Q: Which surface of the target does the binder cover?

A: A helix, the loop after it and the start of a strand, on an EthD domain-containing protein from Nocardiaceae. All structures and changes in binding here are computed, not measured.

Q: The target's sequence is: MITLTMLLTKRDDLTDEEFRRYYEERHVPLVARLVKARPVSYVRHHRLDNDLARRLATGRGDTVDKETTAITHITFATRTDAEHLIEAMLEPSVREALAADEGRFIAEGGIRWLTTGDPDDDSPS

The 63-residue minibinder starts as: MTEEEMKRLERAEELADELPEEEAIPALKIKAEFVFNPSEESEKAFLKALEELERIYKERRGQ

A model of the two together, with the target as the first chain:
Amino acid sequence: MITLTMLLTKRDDLTDEEFRRYYEERHVPLVARLVKARPVSYVRHHRLDNDLARRLATGRGDTVDKETTAITHITFATRTDAEHLIEAMLEPSVREALAADEGRFIAEGGIRWLTTGDPDDDSPS
Amino acid sequence: MTEEEMKRLERAEELADELPEEEAIPALKIKAEFVFNPSEESEKAFLKALEELERIYKERRGQ
Repeated sequence: MITLTMLLTKRDDLTDEEFRRYYEERHVPLVARLVKARPVSYVRHHRLDNDLARRLATGRGDTVDKETTAITHITFATRTDAEHLIEAMLEPSVREALAADEGRFIAEGGIRWLTTGDPDDDSPS
Repeated sequence: MTEEEMKRLERAEELADELPEEEAIPALKIKAEFVFNPSEESEKAFLKALEELERIYKERRGQ
């Protein structure tokens, strides 16, 4: 499987709760309406306000990520399926509508992308 | 996606467009979950949410 991951940074003027509510109640339904390709899964992980990561990081001499508000995984069975979703998201009217809505809760430049998965599943079609 | 499944998804959007946004949000969240994370559980939740949208629509029209 191949996973596209988004690391999201909220706008400065929102709380984590306001970001989460907008993402889940407004943005996700808009994506479902606009993007016609279907992944295997589309999962959002919202950061928590607790001391678990701080306690572990402090004990190890590591740092805690303060920038990332949420992590989103979009998983595909094949590279071809990922390419189809990417093409659907990049269609001009879809891209423009998604970008406008992202600006309501995500900071400028606040989306960082990476891919992960089994290298054997990453064969060009 | 089956023809019947596609019709239900379209019907949910039609009903949501005719209702106040705040009344439609719970059902649209459930619809999106079914669209992107299909399972027996998410499908059952979607079908129930679609029934609720139909009920709300009829109530607002005085039926």

Each step is compared with the parent, the best design so far. What comes of p.Glu5Ser, p.Glu21Asp, p.Phe34Leu and p.Val35His together?

A: Predicted affinity falls, so the starting design remains the parent. Neither version docks reliably, which leaves no contacts to explain the difference.

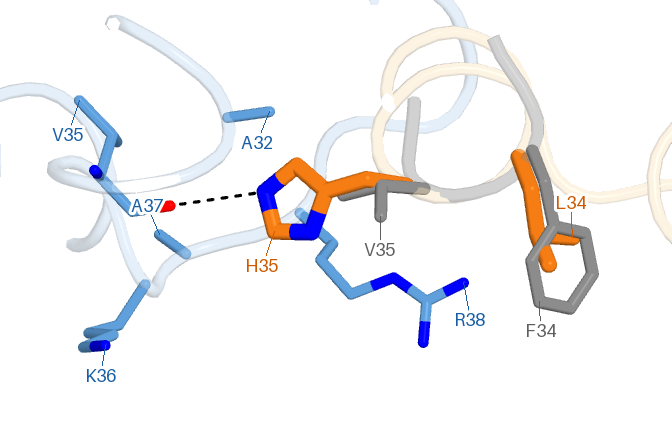
Swaps p.Val35His and p.Phe34Leu near target Ala32, Lys36 and Arg38, with old side chains gray, new ones orange and target residues blue. Only one of the repeated predictions is pictured each time, with dashes for its possible hydrogen bonds; a bond that most other predictions lack is treated as absent in the text.

Q: What about p.Glu13Asp with p.Lys29Met?

A: Predicted affinity rises sharply, making this the parent. A defined pose emerges: binder Asp13 rests against target Arg33, and binder Met29 against target Glu24 and Glu25. Aspartate complements arginine's charge, and methionine can lie along the glutamates' carbon stems, but this step cannot divide the credit.

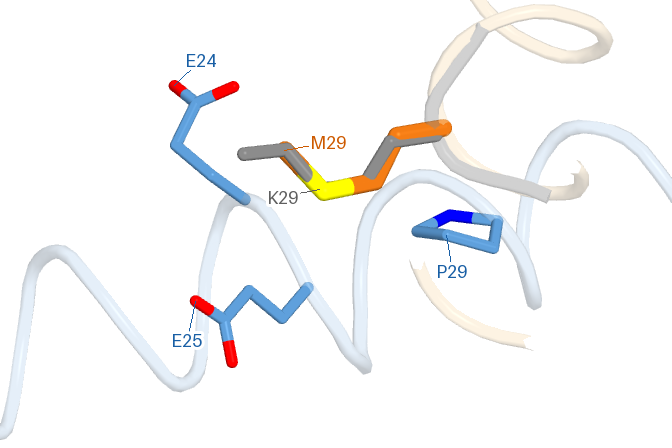
Swap p.Lys29Met beside target Glu24, Glu25 and Pro29.

Q: And the reversal, p.Asp13Glu?

A: It underperforms in silico. Both acids contact target Arg33, so the shorter one probably places its charge better.

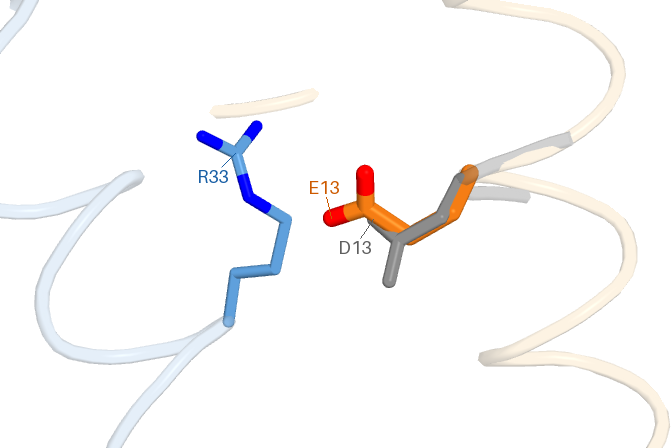
Swap p.Asp13Glu beside target Arg33.

Q: What does p.Asp13Val do?

A: It is predicted to bind much worse, and the pose becomes uncertain. Valine offers target Arg33 no negative charge, and its branching suits a helix poorly. Binder Asp13 stays.

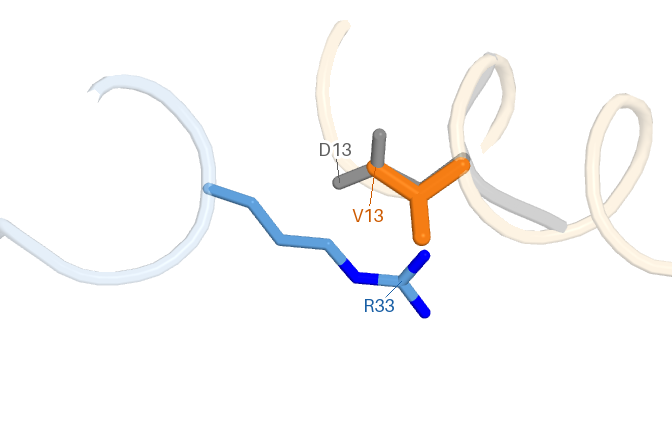
Swap p.Asp13Val, overlaid on the parent's pose, beside target Arg33.

Q: How do p.Glu5Asp, p.Glu21Thr, p.Phe34Trp and p.Phe36Ala fare?

A: Predicted affinity falls steeply, with no dependable pose. In the parent, binder Glu5 and Glu21 form salt bridges with target Arg38 and Arg26, respectively. Binder Phe34 grazes target Arg38, and binder Phe36 covers target Val31, Ala32, Pro39 and Tyr42. Shortening one acid, removing another or stripping that ring could each hurt, but no swap can be singled out.

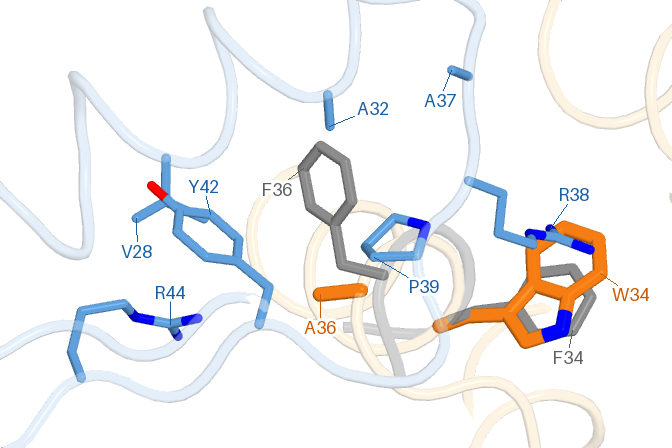
Swaps p.Phe36Ala and p.Phe34Trp, overlaid on the parent's pose, near target Ala32, Arg38, Pro39 and Tyr42.

Q: What happens with p.Lys31Tyr?

A: It outperforms in silico and becomes the parent. Binder Lys31 only brushes target Ala32 and Arg33, whereas tyrosine settles against both, plausibly adding surface while removing a positive charge beside arginine. Binder Met1 and Met6 now reach target Lys36, and binder Asp13 gains a backbone hydrogen bond with target Arg33. Some contacts with target Glu24, Glu25 and Pro29 lapse.

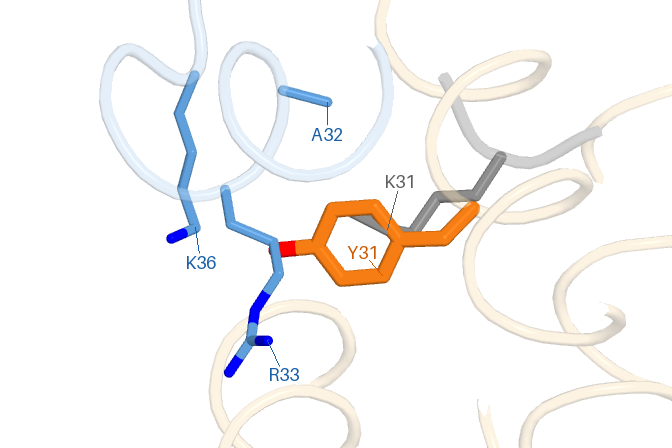
Swap p.Lys31Tyr beside target Ala32, Arg33 and Lys36.

Q: What about p.Glu5Arg, p.Asp17Glu, p.Leu28Val and p.Phe34Gln?

A: The combination is predicted to bind far worse and has no clear placement. Arginine at binder position 5 could repel target Arg38, formerly its salt-bridge partner. Also at stake are binder Asp17's salt bridge and binder Leu28's packing with target Arg33, and binder Phe34's backbone hydrogen bond with target Arg38. Their separate effects are unknown.

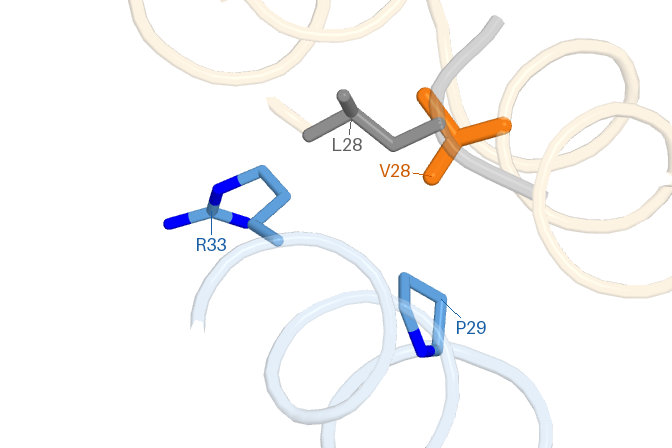
Swap p.Leu28Val near target Pro29 and Arg33.

Q: And p.Leu9Phe with p.Phe34Trp?

A: There is a large fall in predicted affinity, and docking becomes unreliable. In the parent, binder Leu9 leans on target Lys36 and binder Phe34 makes its backbone bond with target Arg38. Either bulkier replacement might crowd this loop.

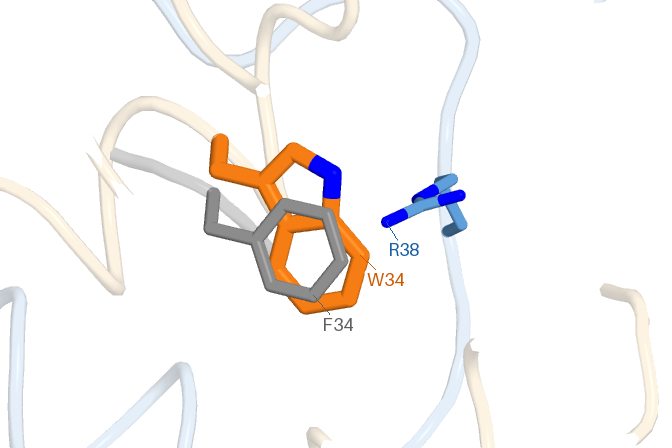
Swap p.Phe34Trp beside target Arg38.

Q: How does p.Phe36His do?

A: Predicted affinity falls, so the parent is unchanged. Both rings touch target Val28, Val31, Ala32 and Tyr42, but the smaller, more polar histidine may suit this hydrophobic patch less well. Elsewhere, the binder gains contacts with target Glu24, Glu25 and Ser41, while binder Met1 and Met6 leave target Lys36 and binder Ala32 leaves target Pro29.

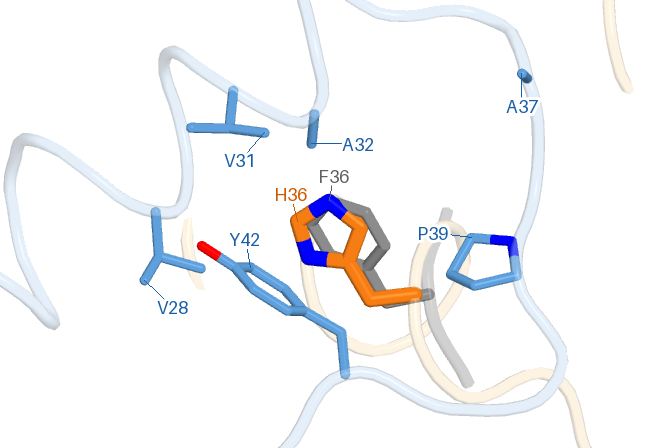
Swap p.Phe36His among target Val28, Val31, Ala32 and Tyr42.

Q: What comes of p.Glu10Asp, p.Leu28Met, p.Phe36His and p.Pro38Gly together?

A: This design is predicted to bind better, and all four swaps carry forward. Binder position 10 has no lasting contact either way. Binder Met28 takes over leucine's contact with target Arg33, and binder His36 keeps target Ala32 and Tyr42 but loses the two valines. Binder Gly38 only skims target Arg38, where proline sat snugly. Binder Ile25 and Val35 gain contacts with target Glu25 and Lys36, respectively. Since histidine alone underperforms in silico, its companions apparently compensate or change its setting.

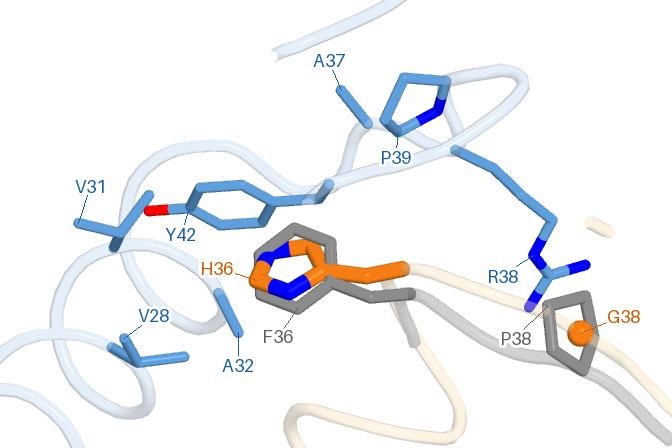
Swaps p.Phe36His and p.Pro38Gly near target Ala32, Arg38 and Tyr42.

Q: What does p.Glu18Asn do?

A: It underperforms badly in silico, with no trustworthy pose. Binder Glu18 has no persistent target contact, so contacts do not explain this. Asparagine may weaken the first helix, or the lost charge may matter.

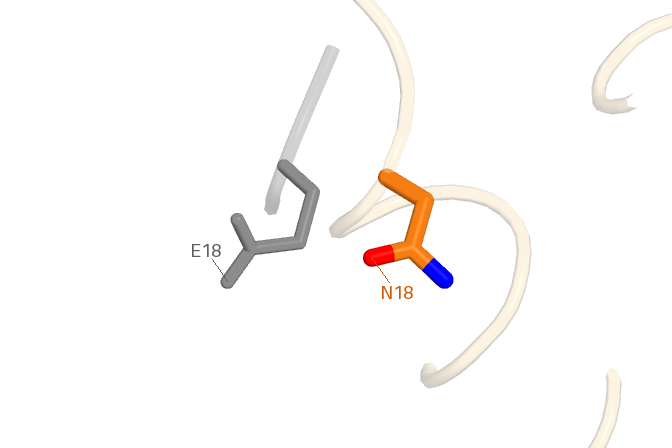
Swap p.Glu18Asn, overlaid on the parent's pose, with no target residue close enough to draw.

Q: And p.Met28Tyr?

A: Predicted affinity drops a long way, and the pose is no longer defined. Binder Met28 lies against target Arg33, as leucine did earlier. A broad, rigid ring probably fits that space poorly.

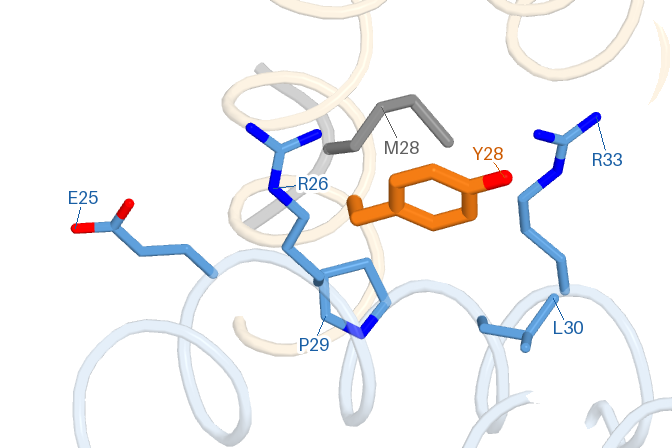
Swap p.Met28Tyr, overlaid on the parent's pose, near target Arg26, Pro29, Leu30 and Arg33.

Q: How does p.Glu23Asp fare?

A: It is predicted to bind much worse. Neither acid makes steady contact with the target, yet binder Asp13 loses a salt bridge with target Lys36, and binder Ala32 loses touch with target Pro29. The effect looks indirect, perhaps through a shift in the second helix.

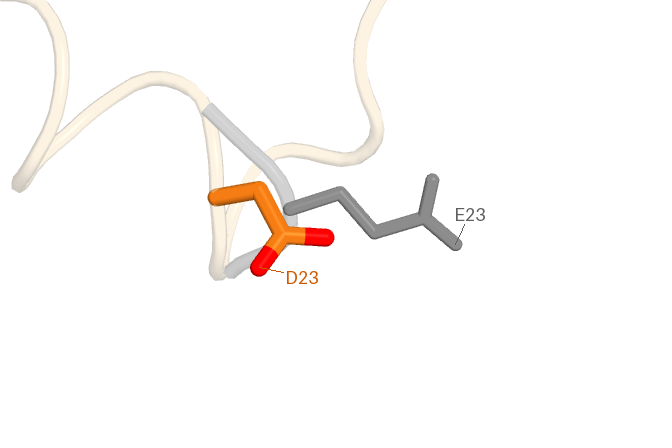
Swap p.Glu23Asp, with the parent overlaid on the new pose and no target residue close enough to draw.

Q: What about p.Met6Gln, p.Met29Tyr, p.Phe34Tyr and p.His36Ile?

A: Together they underperform heavily in silico. Binder position 6 lets go of target Lys36, positions 29 and 25 lose target Glu25, and position 36 loses target Ala32 while keeping target Tyr42. Binder Tyr34 preserves the backbone bond with target Arg38. Thinner packing at several sites may account for the result.

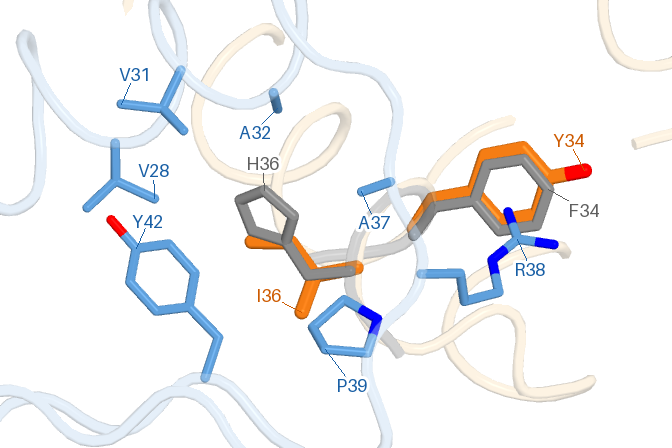
Swaps p.His36Ile and p.Phe34Tyr near target Ala32, Arg38 and Tyr42.

Q: What happens with p.Gly38Glu?

A: Predicted affinity falls sharply. The glutamate gains packing and a salt bridge with target Arg38, which glycine hardly reaches. However, binder Phe34 loses its backbone bond with that arginine, and binder Ala32 and Val35 lose target Pro29 and Lys36, respectively. The new pairing seems to cost more than it brings.

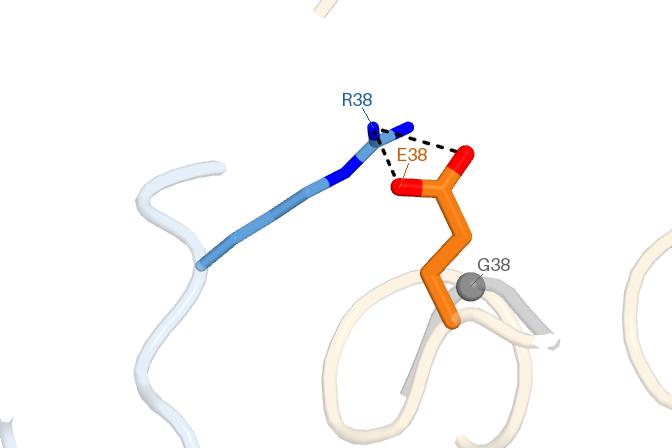
Swap p.Gly38Glu beside target Arg38.

Q: And p.Glu22Asp?

A: It is predicted to bind worse, so the parent stands. Binder Glu22 just grazes target Arg26, whereas aspartate forms a salt bridge with it. The contacts leave the outcome unexplained, though aspartate is less comfortable in a helix.

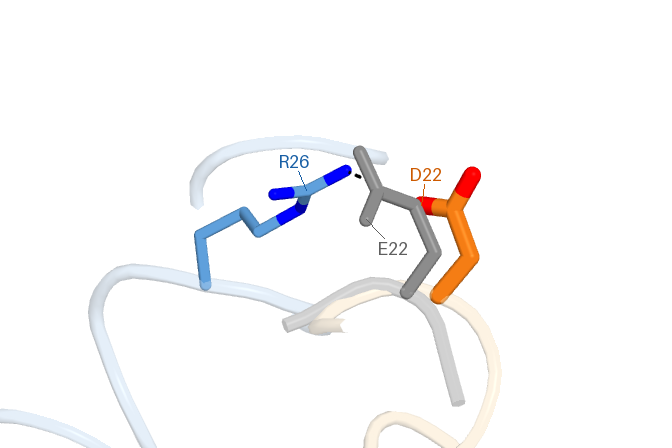
Swap p.Glu22Asp beside target Arg26.

Q: Which design is best overall?

A: The one carrying p.Glu10Asp, p.Glu13Asp, p.Leu28Met, p.Lys29Met, p.Lys31Tyr, p.Phe36His and p.Pro38Gly. It is predicted to bind far better than the start, with a well-defined interface.

Its sequence is: MTEEEMKRLDRADELADELPEEEAIPAMMIYAEFVHNGSEESEKAFLKALEELERIYKERRGQ

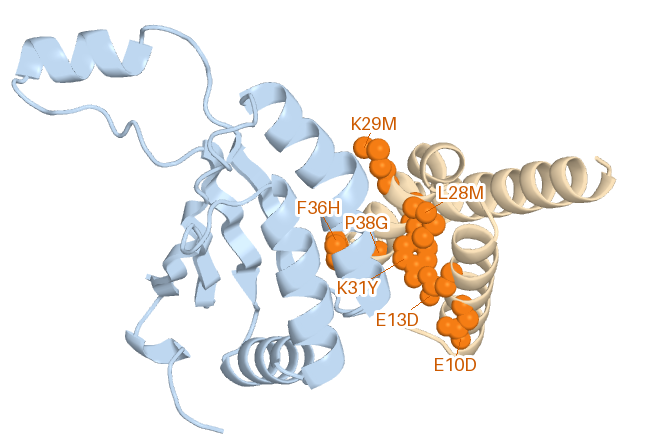
The final complex, with the target pale blue, the binder pale orange and side chains that differ from the start as orange spheres.

Q: What does this target want from a binder?

A: The predictions favor acids facing its positive charges: binder Asp13 at target Arg33 and Lys36, binder Asp17 at target Arg33, and binder Glu21 at target Arg26. At binder position 13, aspartate is preferred to glutamate and especially to valine.

They also favor largely nonpolar packing. Binder Met1, Met6, Leu9 and Val35 gather around target Lys36, while binder Ile25, Met28, Met29, Tyr31 and Ala32 line the target helix. Binder position 31 prefers tyrosine to lysine, and position 28 takes a flexible aliphatic chain. A ring at binder position 36 covers target Ala32 and Tyr42, with histidine favored only alongside other swaps. Binder Phe34 and Val35 hold target Arg38 through backbone hydrogen bonds.

The predictions argue against tyrosine at binder position 28, against assuming that an extra salt bridge helps, as at binder positions 22 and 38, and against treating binder Glu18 and Glu23 as free to change just because they lack steady target contacts.